# Side-chain replacements in a nanobody against a Nostocales transcriptional regulator

The target is a transcriptional regulator from Nostocales, or possibly one domain of it.

Target sequence: MPKKFTRHTPADHSSQCLQYLKRCGGSARLCNISFGLSVVQTLVNRKLVKVSNKGAGFYVELEELIS

Starting nanobody, numbered sequentially along the chain: QVQLQESGGGLVAAGGSLRLSCAASGNTSNIYGMGWYRQAPGKERELVASILFGTTTYYADSVKGRFTISRDNAKNTVYLAMASLKPEDTAVYYCAAQDGDYIYPNYRSPEAYDYWGQGTQVTVSS

In silico complex, binder last:
Amino acid sequence: MPKKFTRHTPADHSSQCLQYLKRCGGSARLCNISFGLSVVQTLVNRKLVKVSNKGAGFYVELEELIS
Amino acid sequence: QVQLQESGGGLVAAGGSLRLSCAASGNTSNIYGMGWYRQAPGKERELVASILFGTTTYYADSVKGRFTISRDNAKNTVYLAMASLKPEDTAVYYCAAQDGDYIYPNYRSPEAYDYWGQGTQVTVSS
Repeated sequence: MPKKFTRHTPADHSSQCLQYLKRCGGSARLCNISFGLSVVQTLVNRKLVKVSNKGAGFYVELEELIS
Repeated sequence: QVQLQESGGGLVAAGGSLRLSCAASGNTSNIYGMGWYRQAPGKERELVASILFGTTTYYADSVKGRFTISRDNAKNTVYLAMASLKPEDTAVYYCAAQDGDYIYPNYRSPEAYDYWGQGTQVTVSS
């Protein structure tokens, strides 16, 4: 059963994480993301984000449509 | 707990290829980072390659362009495809995994890995 959406509940972590990334300009450092690694993995699996190693650390970035 | 099982090691001529596999079993729900280490006799164990979320990779300089790490998202299995093998690649290769829903700061350090396989021998003859 789908869980009820709320602003700060675990049930909607993926949507909230995407909204957070959007407000950050499409990218955030992995260590600064307050969502669990399971949420990040789900977004990667759905190809909604990618995780890049940029020397200074890992970054989670919104995945844009590839033309 | 998590158990890691390596396979695919063996003897190969220089210039040859091998593909190592590592299957994770047990409570794997919080395993997001996995990697391969190697240890030659008389040397320290060194990180060869790692993969985070099944997508984000790191390689030691000594293996870049020759080795490829990948992970099957549907299976808790990580692979190391090794090509253009050299005698200096001779070592015991260990699979390692990080456990926890935690942001790790230093995935290159062996202390960052909670689980280790038994190791599989790779021997590259000249």

All structures and effects on binding are a prediction model's estimates, not measurements.

Round 1. The replacement F53L alters CDR2, where the binder's Phe53 lies against target Leu30, Leu37, Val40, Gln41 and Val51 and hydrogen-bonds through its backbone to Gln41. The variant's predicted binding is far weaker than that of the baseline, the best design so far. The model cannot place it reliably. In this background, leucine may fill the largely hydrophobic patch less well than a ring.

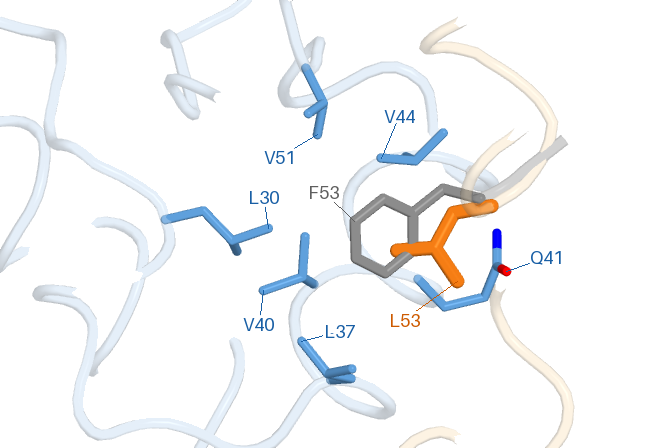
F53L overlaid on the earlier pose near target Leu30, Leu37, Val40, Gln41 and Val51, with the old side chain gray, the new one orange and target residues blue. These views use one predicted model apiece and draw its polar contacts as dashes; the text goes by what most predictions agree on, which may be fewer bonds.

Round 2. T56N changes a CDR2 threonine that hydrogen-bonds to the backbone of target Val51 and touches Val51 and Phe58. In this model, the replacement appears to leave the binder worse at binding, with no dependable pose. Asparagine can form hydrogen bonds, but probably lacks threonine's compact fit against the target's strand.

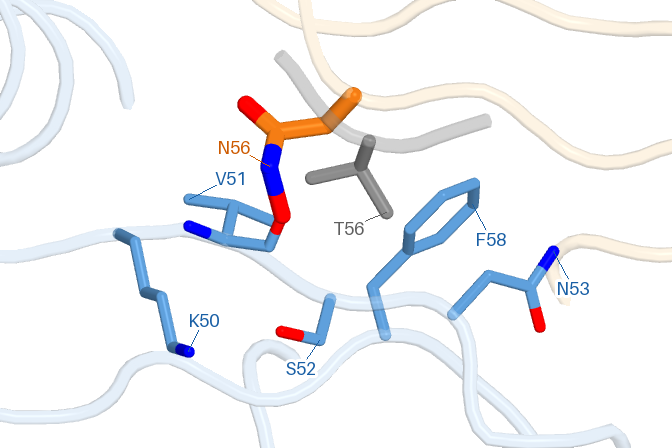
T56N beside target Val51, Ser52, Asn53 and Phe58.

Round 3. Y102R puts arginine in place of a CDR3 tyrosine that only grazes target Leu37. The binder ends up binding worse in the prediction, and its position is uncertain. So slight a contact hardly explains the loss, though a charge may be unwelcome here.

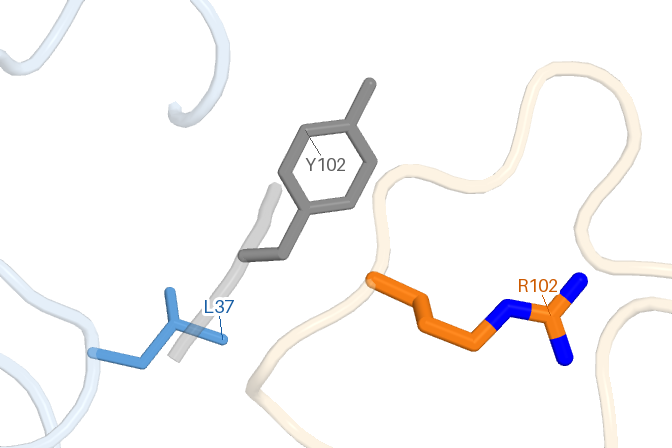
Y102R overlaid on the earlier pose near target Leu37.

Round 4. T57Q lengthens a CDR2 side chain in marginal contact with target Asn53. Computed binding is weaker than the baseline's. No trustworthy pose emerges, and the contacts do not show why.

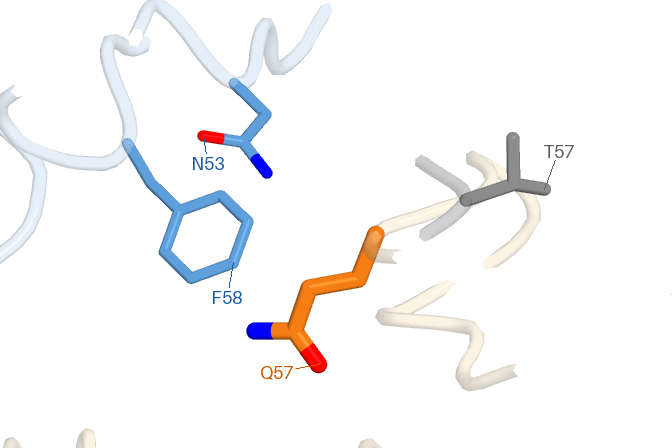
T57Q overlaid on the earlier pose near target Asn53 and Phe58.

Round 5. Y102K returns to the binder's tyrosine near target Leu37. In the model, lysine appears to make the binder worse, and the pose is unresolved. The agreement with arginine suggests that positive charge suits this site poorly.

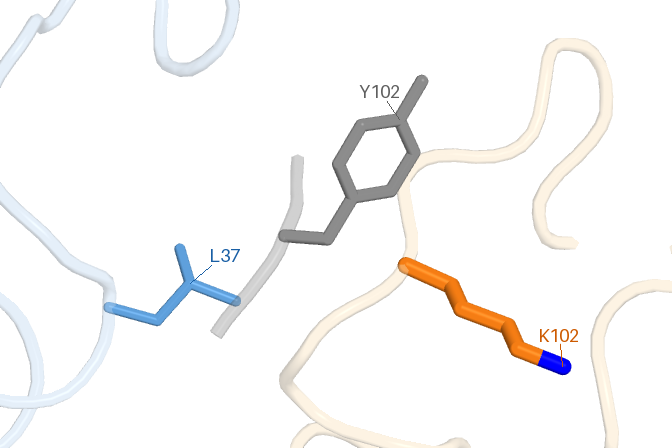
Y102K overlaid on the earlier pose near target Leu37.

Round 6. L52S substitutes serine for the CDR2 leucine resting against target Phe58. The binder is predicted to bind far worse and has no reliable placement. A small polar side chain presumably cannot cover the aromatic ring as leucine does.

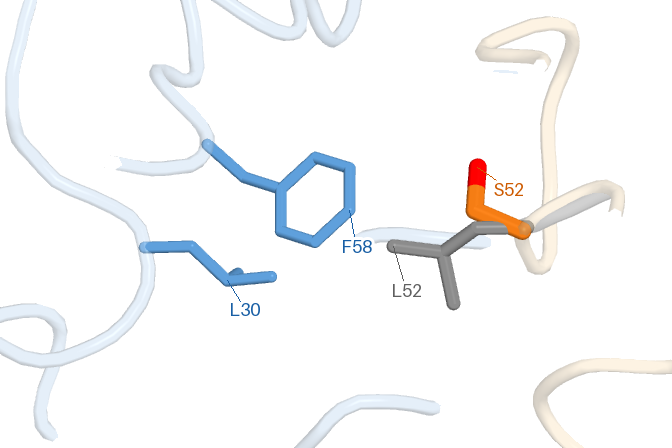
L52S overlaid on the earlier pose near target Leu30 and Phe58.

Round 7. Y102N tries a neutral amide in place of the binder's tyrosine beside target Leu37. Modelled binding is weaker than the baseline's, with an uncertain pose. Charge alone therefore seems insufficient to explain the losses here; the position may prefer some hydrophobic bulk.

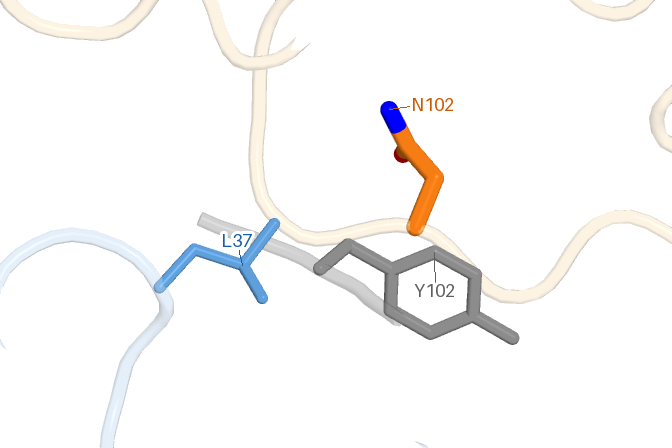
Y102N overlaid on the earlier pose near target Leu37.

Round 8. D101Y+Y102D exchanges two CDR3 neighbors. The binder's Asp101 touches target Gly36 and hydrogen-bonds to the backbones of Leu37 and Ser38, while Tyr102 brushes Leu37. The exchange appears to worsen binding in the model, which finds no firm pose. Aspartate suits the exposed backbone NH groups at a helix's start, so its removal is a plausible cause, but the two effects cannot be separated.

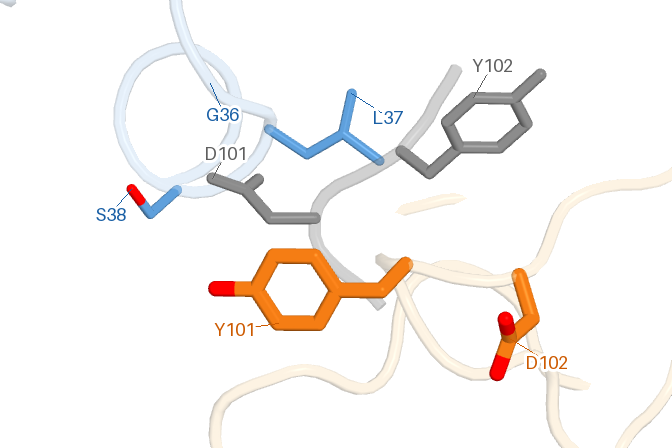
D101Y+Y102D overlaid on the earlier pose near target Gly36, Leu37 and Ser38.

Round 9. T56P+Y102K replaces both the binder's threonine bonded to target Val51 and its tyrosine near target Leu37. The binder ends up with poorer predicted binding and no settled position. Proline lacks threonine's hydroxyl, but Y102K is unfavorable alone, so proline's share is unknown.

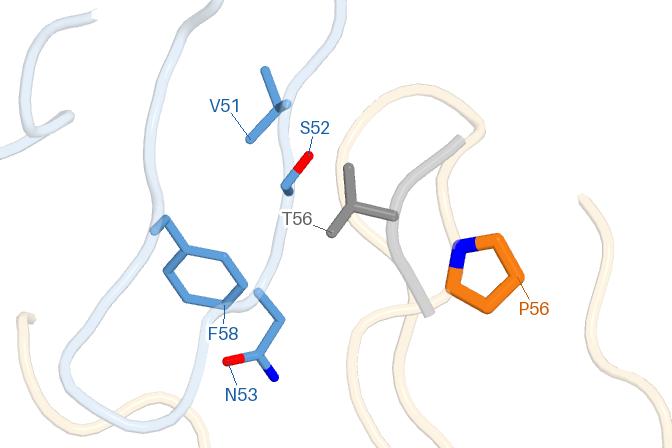
T56P overlaid on the earlier pose near target Val51, Ser52, Asn53 and Phe58.

Round 10. F53L+T56V changes the binder's ring on the hydrophobic patch and its threonine against target Val51 and Phe58. Computed binding is weaker than the baseline's, and the pose is doubtful. Valine keeps threonine's shape without its hydrogen bond, but F53L alone could account for the loss. The starting design remains the baseline.

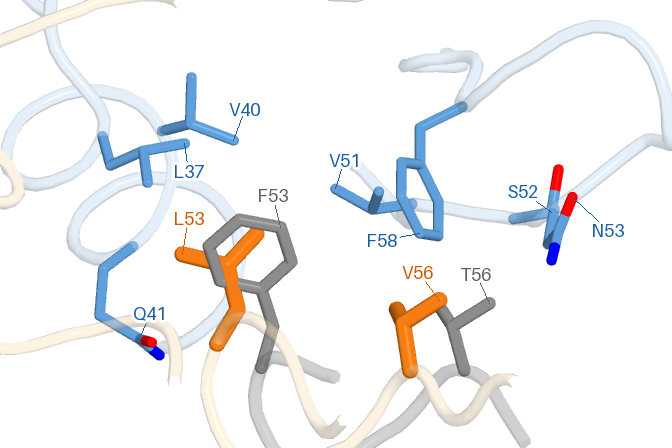
F53L+T56V among target Leu37, Val40, Gln41, Val51 and Phe58.

Round 11. Y32F+G33L alters CDR1, where the binder's Tyr32 lies against target Leu37, Ser38 and Gln41 and its Gly33 has no consistent contact. In this model, the pair appears to improve binding, and it enters the baseline. Phe32 keeps the same partners, while Leu33 reaches target Phe58. The binder's Tyr58 now meets target Asn53, and the backbones of its Asp101 and Tyr102 bond to target Arg7, although its Phe53 loses target Leu30 and the bond to Gln41. Added hydrophobic burial may help, but neither replacement can be credited alone.

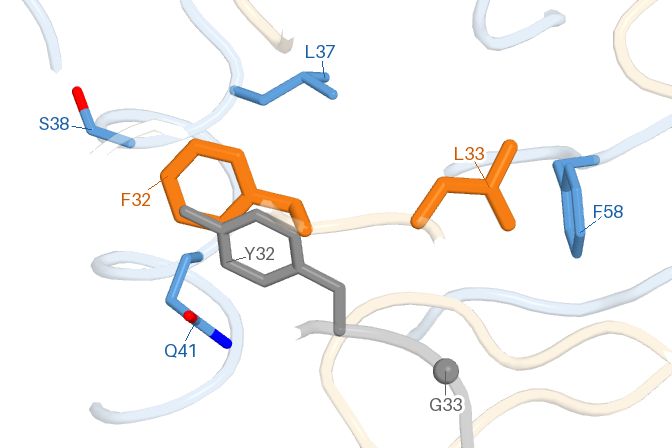
Y32F+G33L beside target Leu37, Ser38, Gln41 and Phe58.

Round 12. Y58V shrinks the CDR2 tyrosine lying against target Asn53. The binder ends up binding better in the prediction, and Val58 is carried forward. It touches both target Asn53 and Phe58, suggesting that a compact hydrophobic group fits more closely here. The binder's Tyr107 gains a hydrogen bond to target Asn53 and contact with Gly57 while leaving Leu30, and both Tyr102 and Tyr107 lose bonds to target Arg7.

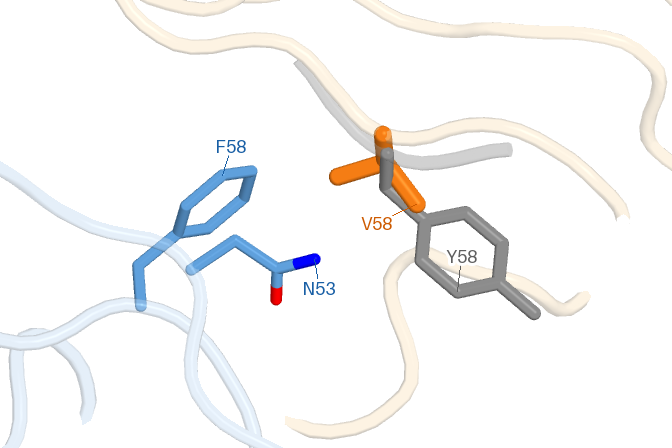
Y58V beside target Asn53 and Phe58.

Round 13. Y104F+P105V changes CDR3, where the binder's Tyr104 has no lasting contact and its Pro105 skims target Met1 and Cys31. Predicted binding is weaker than the baseline's. The pose shifts: Phe104 meets target Leu30, Cys31 and Leu37 and forms a backbone bond with Phe35, while Val105 grazes target Lys3. Despite further new contacts, the binder's Phe53 loses target Leu37 and its Tyr107 loses the bond to target Asn53. Removing proline may loosen the loop, though its effect is not isolated.

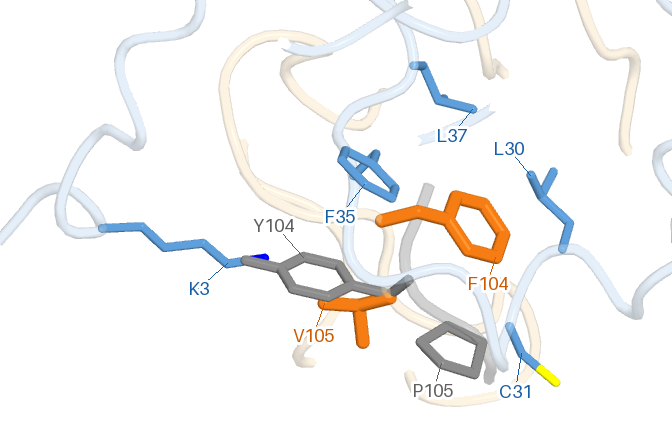
Y104F+P105V near target Lys3, Leu30, Cys31, Phe35 and Leu37, with the old binder overlaid on the new pose.

Round 14. F32L+Y104K replaces the binder's ring against target Leu37, Ser38 and Gln41, together with its largely unengaged Tyr104. The pair appears to leave the modelled binder worse at binding. Leu32 retains only target Leu37, Lys104 finds no regular partner, and the binder's Tyr107 leaves target Gly57. Reduced coverage of the helix is a likely cause, although lysine may contribute.

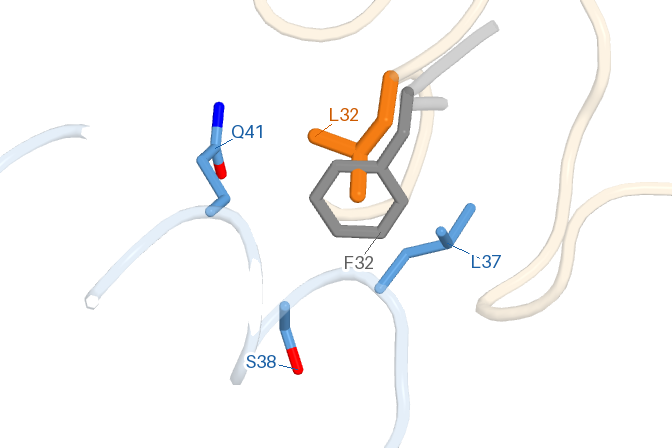
F32L beside target Leu37, Ser38 and Gln41.

Round 15. F53L+T57P changes the binder's Phe53, now against target Leu37, Val40, Gln41 and Val51, and its Thr57, at the edge of target Asn53. The binder is predicted to bind about as well as before, and the baseline stands. In a shifted pose, Leu53 keeps all four partners and adds a backbone bond to Gln41, while Pro57 stays peripheral. The binder's Leu33 loses target Phe58, and its Val58 and Tyr107 lose their interactions with target Asn53. The cost of leucine thus seems to depend on context, whether the proline or the earlier replacements.

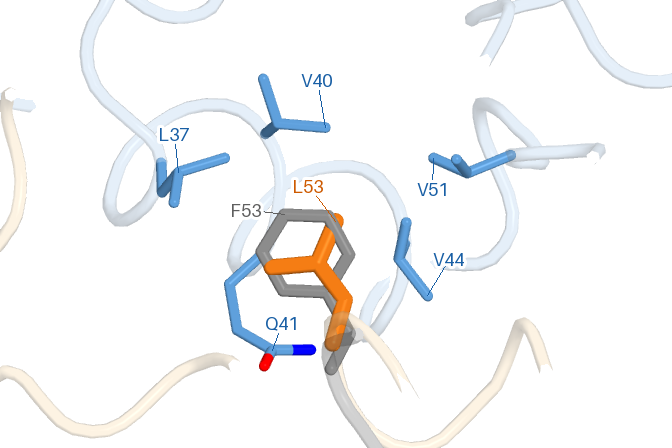
F53L among target Leu37, Val40, Gln41, Val44 and Val51.

Round 16. Y102L replaces the binder's tyrosine that now lightly touches target Lys3 and Phe5. Predicted binding is far stronger than the baseline's, and the replacement is kept. Leu102 itself only grazes target Gly36, but the pose shifts. The binder's Phe53 regains its backbone bond to target Gln41 and, with Thr55, reaches target Val44, while its Leu33 leaves target Phe58 and its Tyr107 leaves target Gly57. The gain probably comes from better seating of the whole binder. Leucine is nonpolar, unlike the earlier substitutes here, but the background also differs.

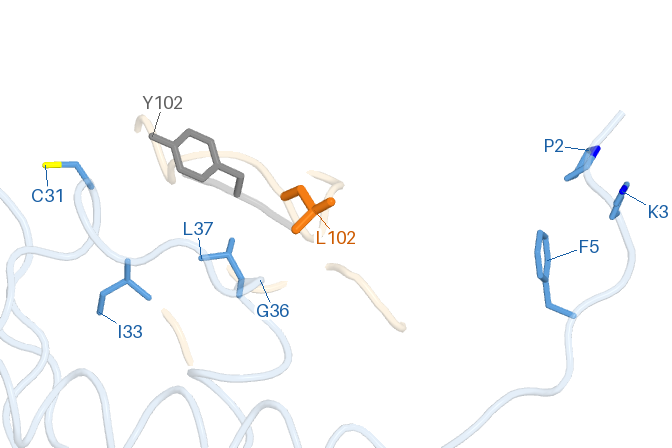
Y102L near target Lys3, Phe5, Gly36 and Leu37.

The best design carries Y32F+G33L+Y58V+Y102L. It has a confidently modelled interface and is predicted to bind far better than the start.

Final sequence: QVQLQESGGGLVAAGGSLRLSCAASGNTSNIFLMGWYRQAPGKERELVASILFGTTTVYADSVKGRFTISRDNAKNTVYLAMASLKPEDTAVYYCAAQDGDLIYPNYRSPEAYDYWGQGTQVTVSS

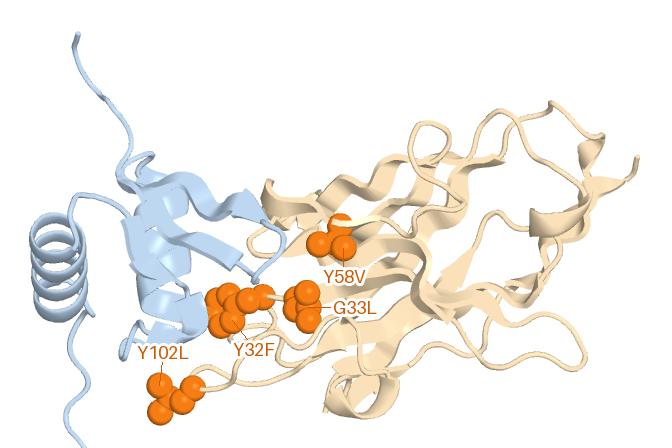
The final complex, with the target pale blue, the binder pale orange and the changed side chains as orange spheres.

The predictions favor hydrophobic cover for two parts of this target. Its helix around Leu37, Gln41 and Val44 takes aromatic rings at binder positions 32 and 53, with leucine at 53 tolerated in only one context. Its Phe58 is surrounded by the binder's Leu52, Thr56, Val58, Pro105 and Tyr107, and the binder's Tyr104 and Pro105 cover target Leu30. The favored polar anchors are short side chains that bond to the target's backbone: binder Thr56 to Val51, and binder Asp101 to Leu37 and Ser38.

At binder position 102 the predictions favor leucine, despite its slight contact. They argue against arginine, lysine or asparagine there, and against serine at 52, asparagine at 56 and glutamine at 57. They also discourage gaining CDR3 contacts at the expense of the established ones.